# Minibinder changes on a helical face of FAD-dependent thymidylate synthase

The binder covers a largely helical surface of bacterial FAD-dependent thymidylate synthase, where nonpolar side chains lie between charged and polar ones. It is 64 residues long and meets this surface with its second helix. Nothing here is measured in a lab: the structures and the effect of every change are computed predictions.

Target: MQLVKPSVEILHINTDALQLIETAGRTCYKSEDKITADSAPKFSEMILKRGHESVLEHATASARFICDRGVTHEIVRHRIASYSQESTRYCDYGGAVAFVIPPWVDIEPGEYTGEDLTTIDDTLDRLWFVAMAGAEADYQHLREMGWRPEQARSVLPNSLKTEIVMTANLREWRHFFKLRCSPAAHPQMREVAIPLLAAMHAQIPVIFDDMTC

Starting binder: QIQEYIEKIQENARKIQALLDRLHNHVGILSDKEIFNIALEVEMNGIMILSNFVLIIREKRAQQ

Here is the predicted structure of the unmutated complex.
């Protein structure tokens, strides 16, 4: 079986996001004559300082989350977004079943067999490992004995790895990070939201400068 | 082939027996954690036994 850490990746942010935000925002105030080659970052800073975040809706970003199924159930609660998610159907025994290691489980990512249980020191981490190994084995046995993928998947746990693409406007991404980077958010959600905020902040600093972890 | 799968089942069964012997001989001095870890190793060997039984069935079907 394969054990993986969750990850996030920016697929796309509008290349001209700040310029688009400025053009749209200045249309409202008839101040297009103030647009210069370098005015867009200061305009966005002003908009955010004044709380005029609706203008941020003109630019979008898309991200891929690699996480467990429990986390995706929380991600999709953000209704002002578009989603495409990996199917839970497995058609082949040759495809590796992958489980996401929770942040409270101290196991290194990698390929594992039942004999690798001896490499895991913590008793409750060993229990989680045995549970994942058993779920994969039961899935494969049901498939071998004649169940279809859509039937055999019923034994797979919430820790099953999945992929989801989320596309939202920049105002909605700010709302997402405000909720999901919070200390009150679930540890598994924070594990993907915090690095994604850092990655978006690195690409368009002015939009996310006021959001610190 | 099938004989190799039977030999693996026998190996896992010997490991289970050794774990049960350890429990029987030391239950009075084993900690709760040690007893639980014995149980987890027995469980893992049981999972591997079932997997080898399924491999025997698959090999028999392939020889038809």
């Amino acid at each position: 079986m394969q054990l993986v850490k969750p990850s996030v990746e920016i697929l796309h942010i509008n290349t001209d996001a700040l310029q688009l935000i400025e053009t749209a925002g200045r249309t409202c105030y008839k101040s297009e004559d103030k647009i210069t080659a370098d005015s867009a970052p200061k305009f966005s800073e002003m908009i955010l300082k004044r709380g005029h975040e609706s203008v941020l809706e003109h630019a979008t970003a898309s991200a891929r989350f690699i996480c467990d199924r429990g986390v995706t159930h929380e991600i999709v609660r953000h209704r002002i977004a578009s989603y495409s998610q990996e199917s839970t159907r497995y058609c082949d025994y040759g495809g590796a079943v992958a489980f996401v290691i929770p942040p409270w489980v101290d196991i290194e990512p990698g390929e594992y067999t039942g004999e690798d249980l001896t490499t895991i020191d913590d008793t409750l981490d060993r229990l989680w490992f045995v549970a994942m190994a058993g779920a994969e084995a039961d899935y494969q046995h049901l498939r071998e004995m004649g169940w279809r993928p859509e039937q055999a998947r019923s034994v797979l746990p919430n820790s099953l790895k999945t992929e989801i693409v989320m596309t939202a406007n920049l105002r909605e991404w700010r709302h997402f990070f405000k909720l999901r980077c919070s200390p009150a958010a679930h540890p598994q959600m924070r594990e993907v939201a915090i690095p994604l905020l850092a990655a978006m902040h690195a690409q368009i600093p002015v939009i996310f400068d006021d959001m610190t972890c | 082939q099938i004989q190799e799968y039977i030999e693996k089942i026998q190996e896992n069964a010997r490991k289970i027996q050794a774990l049960l012997d350890r429990l029987h001989n030391h239950v009075g001095i084993l900690s709760d954690k040690e007893i639980f870890n014995i149980a987890l190793e027995v469980e893992m060997n049981g999972i591997m036994i079932l997997s080898n039984f399924v491999l025997i069935i698959r090999e028999k079907r392939a020889q038809q």

Residues numbered up to 64 belong to the binder, and those above 100 to the target. Each variant is made from and compared with the baseline, the best design up to that point.

## F36->L/L50->I/I57->V

In the starting binder, F36 rests against T123 and L127, L50 against H141, and I57 against M145. With all three changed, predicted binding drops. The variant has no reliable placement on the target, so its contacts cannot be read and no single change can be blamed.

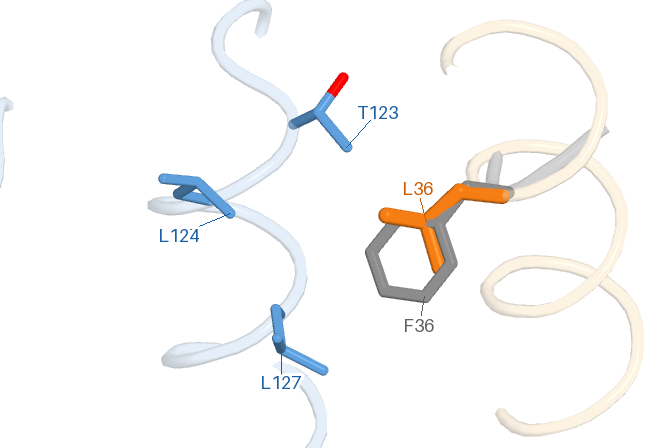
F36->L beside T123, L124 and L127, with the old side chain in gray, the new one in orange and target residues in blue. Throughout, dashed lines are the polar contacts of just the one model drawn; the description keeps to bonds found in a majority of the models.

## L40->K/E41->Q

L40 lies against R126 and L127, while E41 forms a salt bridge with R126. Introducing these changes decreases the predicted affinity, and the binder's position becomes uncertain. Adding a positive charge near the target's arginine while removing a negative one is a plausible cause.

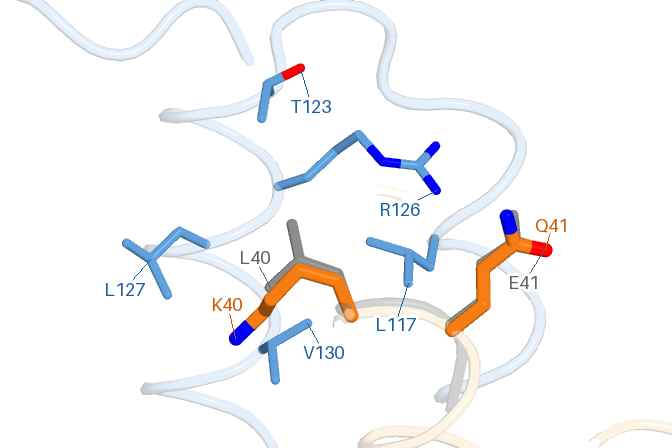
L40->K/E41->Q overlaid on the earlier design's pose, with L117, T123, R126, L127 and V130.

## K33->E

K33 touches T123 at one end of the interface. The computed outcome of reversing its charge is essentially no change. E33 keeps the contact and adds a hydrogen bond to T123, apparently of little value by itself. The baseline retains lysine.

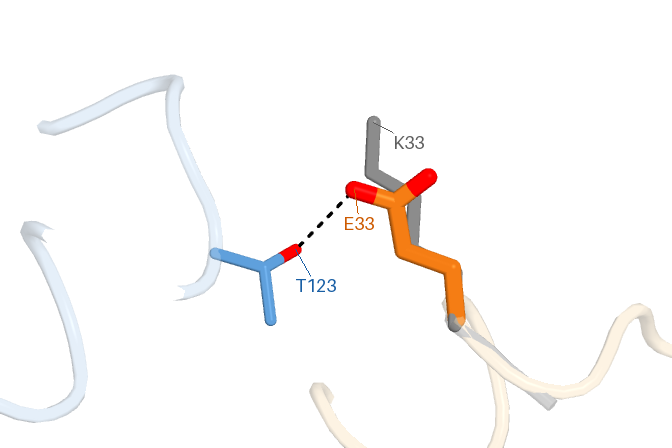
K33->E next to the target's T123.

## E41->Y/E43->I

E41 pairs with R126, and E43 leans on V130. With both replaced, modelled binding falls, and no dependable pose emerges. Two negative charges disappear together, so their contributions cannot be separated.

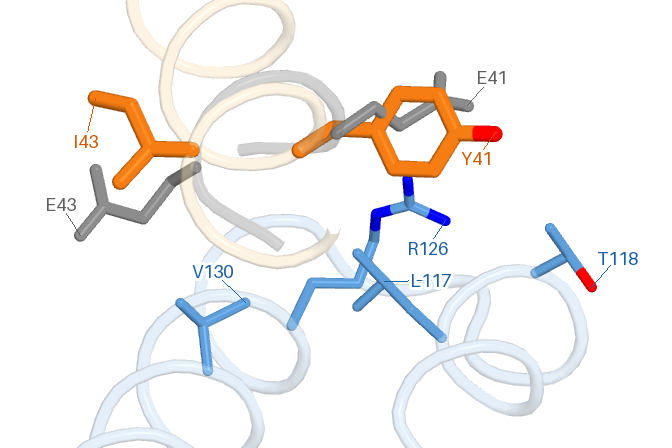
E41->Y/E43->I superimposed on the earlier design's pose, with L117, T118, R126 and V130.

## E41->Q/M44->V/L50->F

E41 bridges to R126 and L50 touches H141, while M44 reaches across G114, L117, F129, V130 and A133. Introducing the three changes lowers the expected affinity and leaves the binding mode unresolved. A short, branched valine probably cannot span methionine's patch, though the other changes may also contribute.

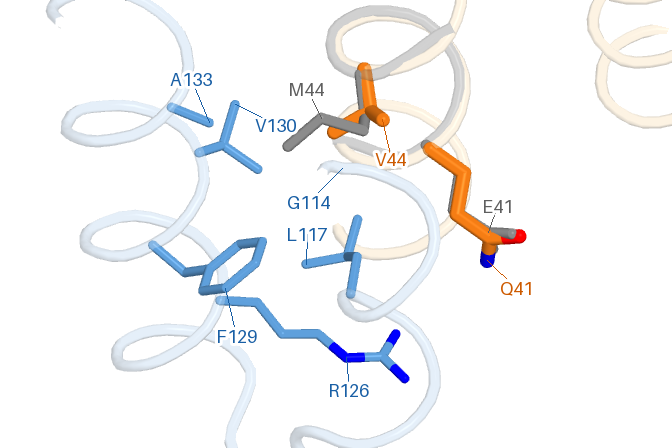
M44->V and E41->Q among G114, L117, R126, F129, V130 and A133.

## L50->Q

L50 offers a purely nonpolar contact to H141. The predicted outcome of glutamine here is an improvement. Q50 stays against the histidine and also hydrogen bonds to it, suggesting that an amide suits this polar part of the target better than leucine does. This variant becomes the baseline.

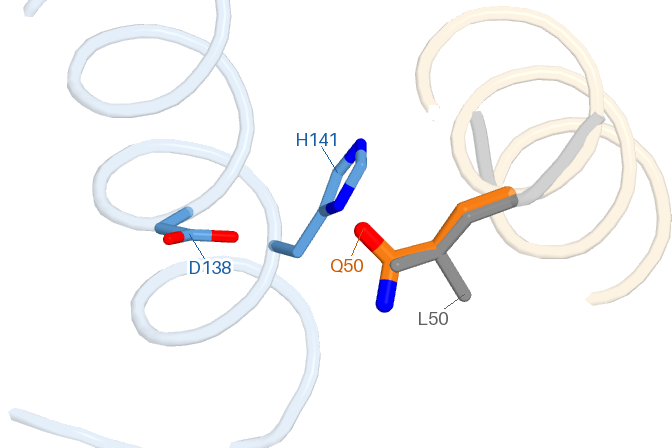
L50->Q near D138 and H141.

## R61->I

In the new baseline, R61 forms a salt bridge with E144 and a hydrogen bond to its backbone. With isoleucine, binding drops in the prediction. I61 has no lasting contact with the target, probably because it lacks both the reach and the charged group needed to hold E144. Arginine stays.

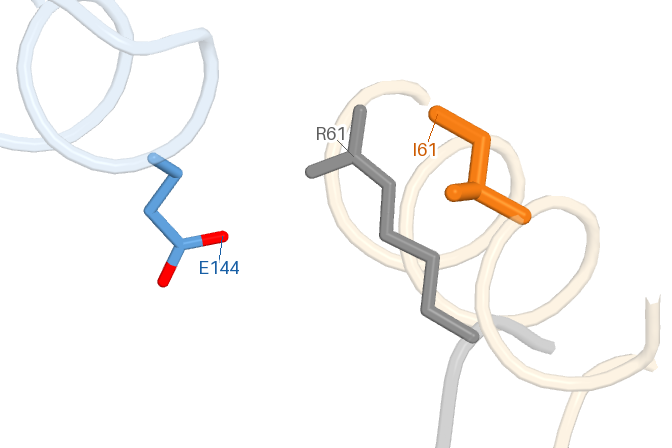
R61->I opposite E144.

## K33->T/E41->W/R58->E

K33 touches T123, E41 only grazes L117 and R126 in this baseline, and R58 lies against E144. Introducing these changes greatly decreases the predicted affinity. No trustworthy pose remains. Repulsion between E58 and the target's E144 is one possible cause, but the variant does not isolate it.

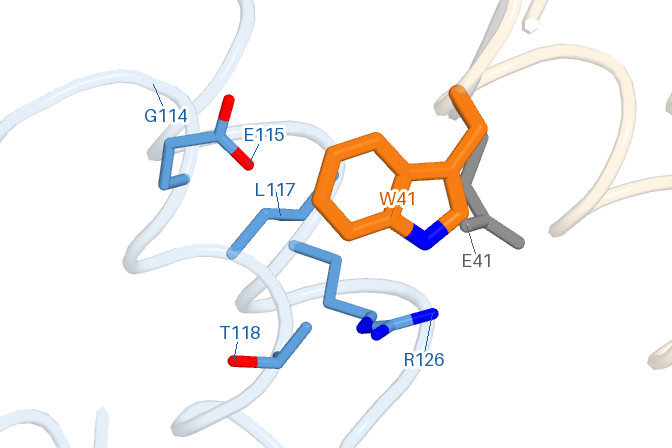
E41->W with G114, E115, L117, T118 and R126.

## S51->Q

S51 hydrogen bonds to H141. The modelled outcome of lengthening it to glutamine is a gain. Q51 gives up that bond and settles against A137. Elsewhere, I47 meets A133, and Q50 gains contact with A137 and a hydrogen bond to D138, while the packing of Q50 against H141 and of I57 against M145 is lost. The benefit may come from this wider reseating of the helix. Q51 joins the baseline.

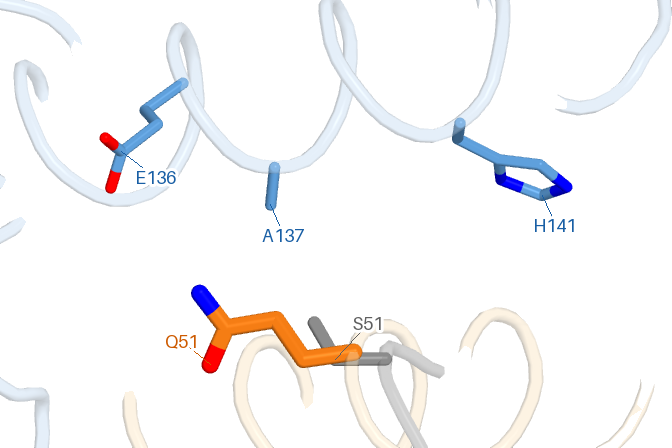
S51->Q with E136, A137 and H141.

## K33->E/F36->M/Q63->M

K33 and F36 both touch T123, whereas Q63 has no consistent target contact. With all three changed, predicted binding rises. E33 adds a hydrogen bond to T123, M36 keeps its contact there, and M63 stays off the target. Since K33->E alone made little difference earlier, the contacts do not clearly explain the gain. All three changes are carried forward.

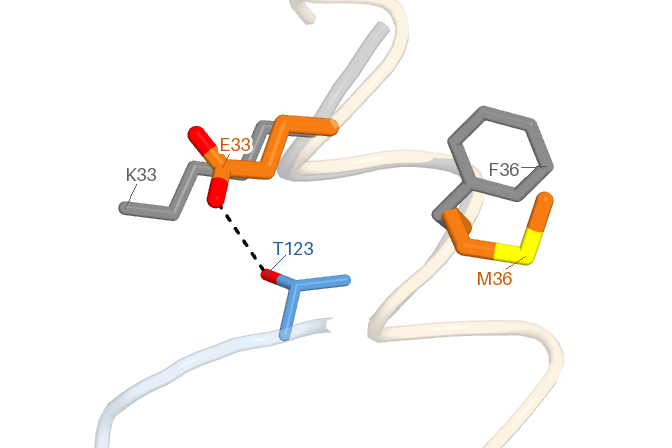
F36->M and K33->E around T123.

## I47->R

I47 sits against A133 and G134. Introducing arginine sharply decreases the computed affinity, and the binder can no longer be placed reliably. Alanine and glycine present a flat surface with no charged side chain, so a long, charged residue probably fits poorly here. The baseline keeps isoleucine.

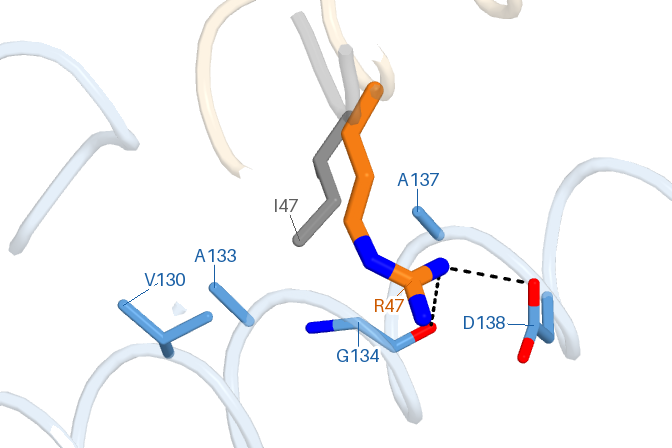
I47->R facing V130, A133, G134, A137 and D138.

## E33->P/L40->I/M44->L

E33 hydrogen bonds to T123, L40 contacts R126, L127 and V130, and M44 covers G114, L117, V130 and A133. The predicted outcome is a large loss.

P33 only brushes T123, I40 adds L117, and L44 no longer reaches A133. Q50 also leaves A137, while I57 regains M145. The missing hydrogen bond, proline's effect on the helix and the shorter reach at 44 could each contribute.

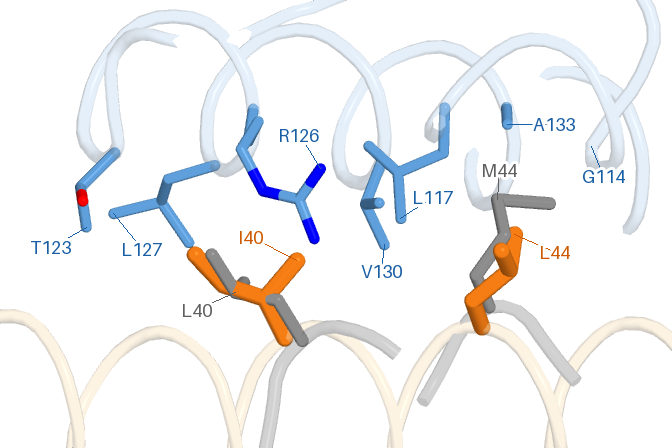
L40->I and M44->L with G114, L117, T123, R126, L127, V130 and A133.

## L40->I/V54->N

L40 lies across R126, L127 and V130, and V54 meets H141 and E144. With both changed, modelled binding drops. I40 trades V130 for L117, while N54 keeps valine's neighbours without adding a hydrogen bond. Either the shifted packing or an unpaired amide could be responsible.

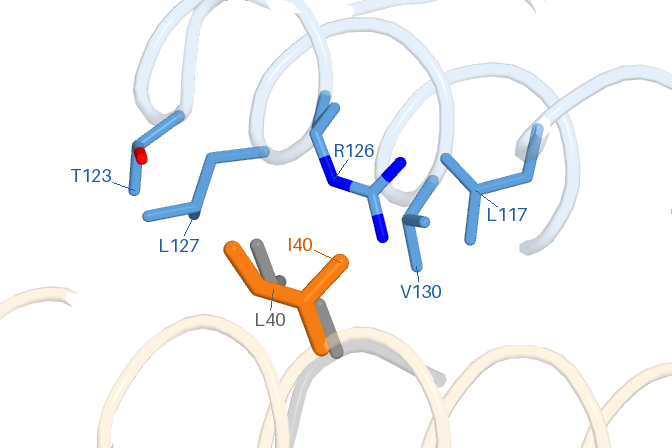
L40->I with L117, T123, R126, L127 and V130.

## V54->A

V54 rests against H141 and E144. Introducing alanine greatly reduces the expected affinity. A54 barely reaches H141 and loses E144. This single change suggests that valine's two methyl groups supply important packing, even though both neighbours are polar. Valine remains in the baseline.

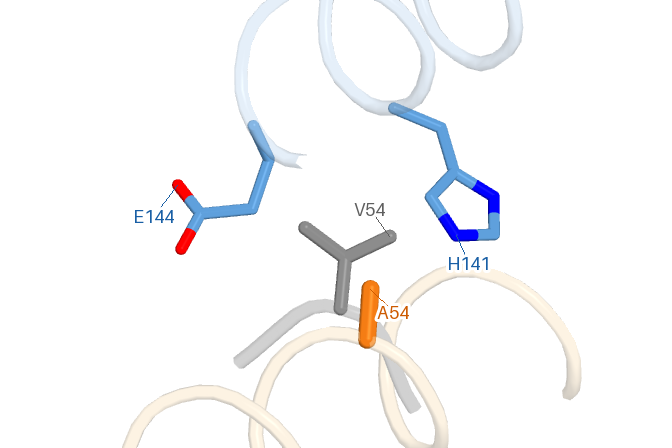
V54->A beside H141 and E144.

## M36->F/E41->F

M36 touches T123, and E41 forms a salt bridge with R126 in this baseline. The computed outcome of placing phenylalanine at both is an improvement.

F36 has no persistent target contact, while F41 lies against L117, T118 and R126. The ring at 41 may more than repay the lost salt bridge, although the two changes are not tested apart. Tyrosine and tryptophan at 41 appeared in weaker variants, each alongside other changes, so no general rule about aromatics follows. Both phenylalanines enter the baseline.

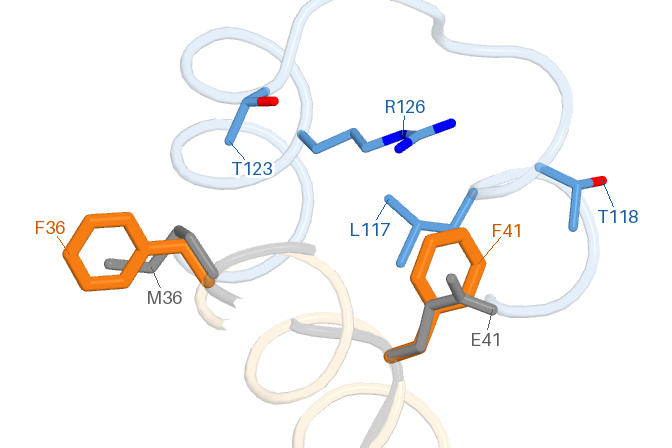
E41->F and M36->F with L117, T118, T123 and R126.

## K15->H/I47->L/Q50->K

K15, on the binder's first helix, makes no regular target contact. I47 covers A133 and G134, while Q50 touches A137 and hydrogen bonds to D138 and H141. With these changes, predicted binding drops steeply.

H15 remains off the target and L47 keeps both neighbours. K50 makes a salt bridge with D138 but loses A137 and H141, and L40 slips off V130. One charge pair may be a poor substitute for glutamine's several contacts, though the changes act together here.

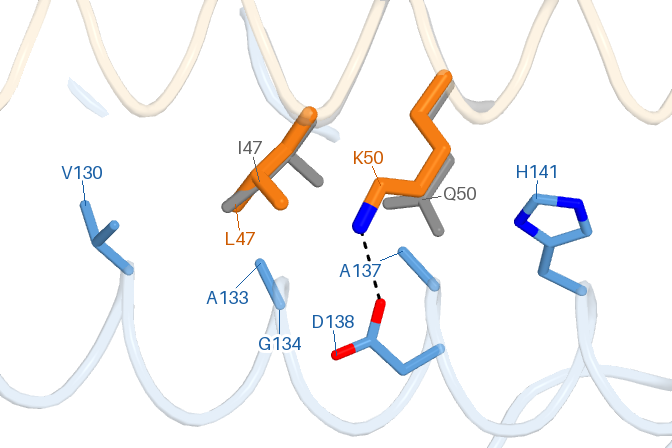
I47->L and Q50->K with V130, A133, G134, A137, D138 and H141.

## L40->W/R58->S

L40 contacts R126, L127 and V130, while R58 lies along E144 and forms a salt bridge with it. Introducing both changes greatly decreases the modelled affinity. W40 touches T123 and L127 and hydrogen bonds to the T123 backbone, but loses R126 and V130. S58 hardly reaches E144. Both the displaced packing and the lost charge pair are plausible causes.

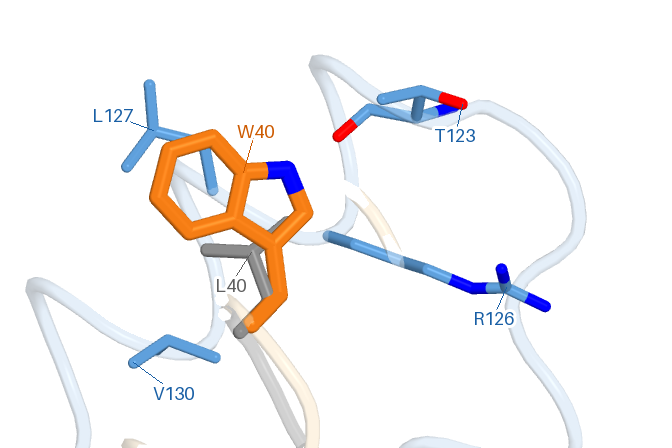
L40->W with T123, R126, L127 and V130.

## The resulting design

The best design overall is the M36->F/E41->F variant. It differs from the start by K33->E/E41->F/L50->Q/S51->Q/Q63->M, with position 36 back at phenylalanine. Its interface is confidently predicted, and its computed binding is far better than that of the starting binder.

Final binder: QIQEYIEKIQENARKIQALLDRLHNHVGILSDEEIFNIALFVEMNGIMIQQNFVLIIREKRAMQ

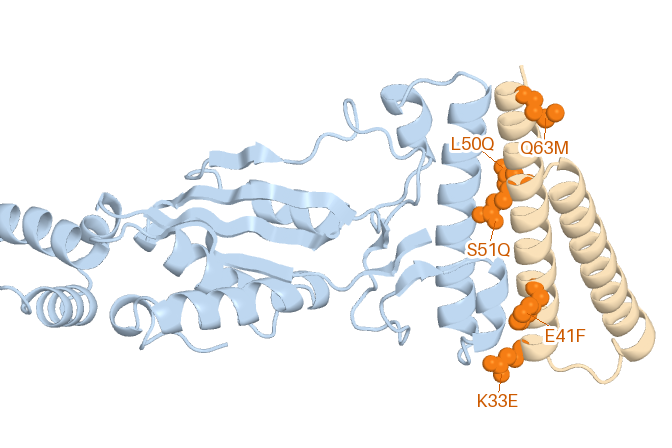
The whole final complex, with the target in pale blue, the binder in pale orange and side chains that differ from the start as orange spheres.

## What this target wants from a binder

The predictions favor a helix with a nonpolar middle and polar contacts toward either end. In the middle, L40 covers R126, L127 and V130, F41 lies over L117, T118 and R126, and the long, flexible M44 spans G114 to A133. I47 fits the flat A133 and G134 surface, with E43 and M48 adding contacts at V130 and G114.

At one end, E33 and N37 hydrogen bond to T123, and N37 also bonds to R126. Toward the other, the predictions favor glutamines at 50 and 51 against A137, with Q50 bonding to D138 and H141. Beyond them, they favor valine's bulk at 54 and arginines at 58 and 61 to pair with E144.

Single changes argue against arginine at 47, alanine at 54 and isoleucine at 61. Evidence from combined changes is less certain, but predicted binding falls in every variant that replaces L40, M44 or R58, and in the one that puts lysine at 50.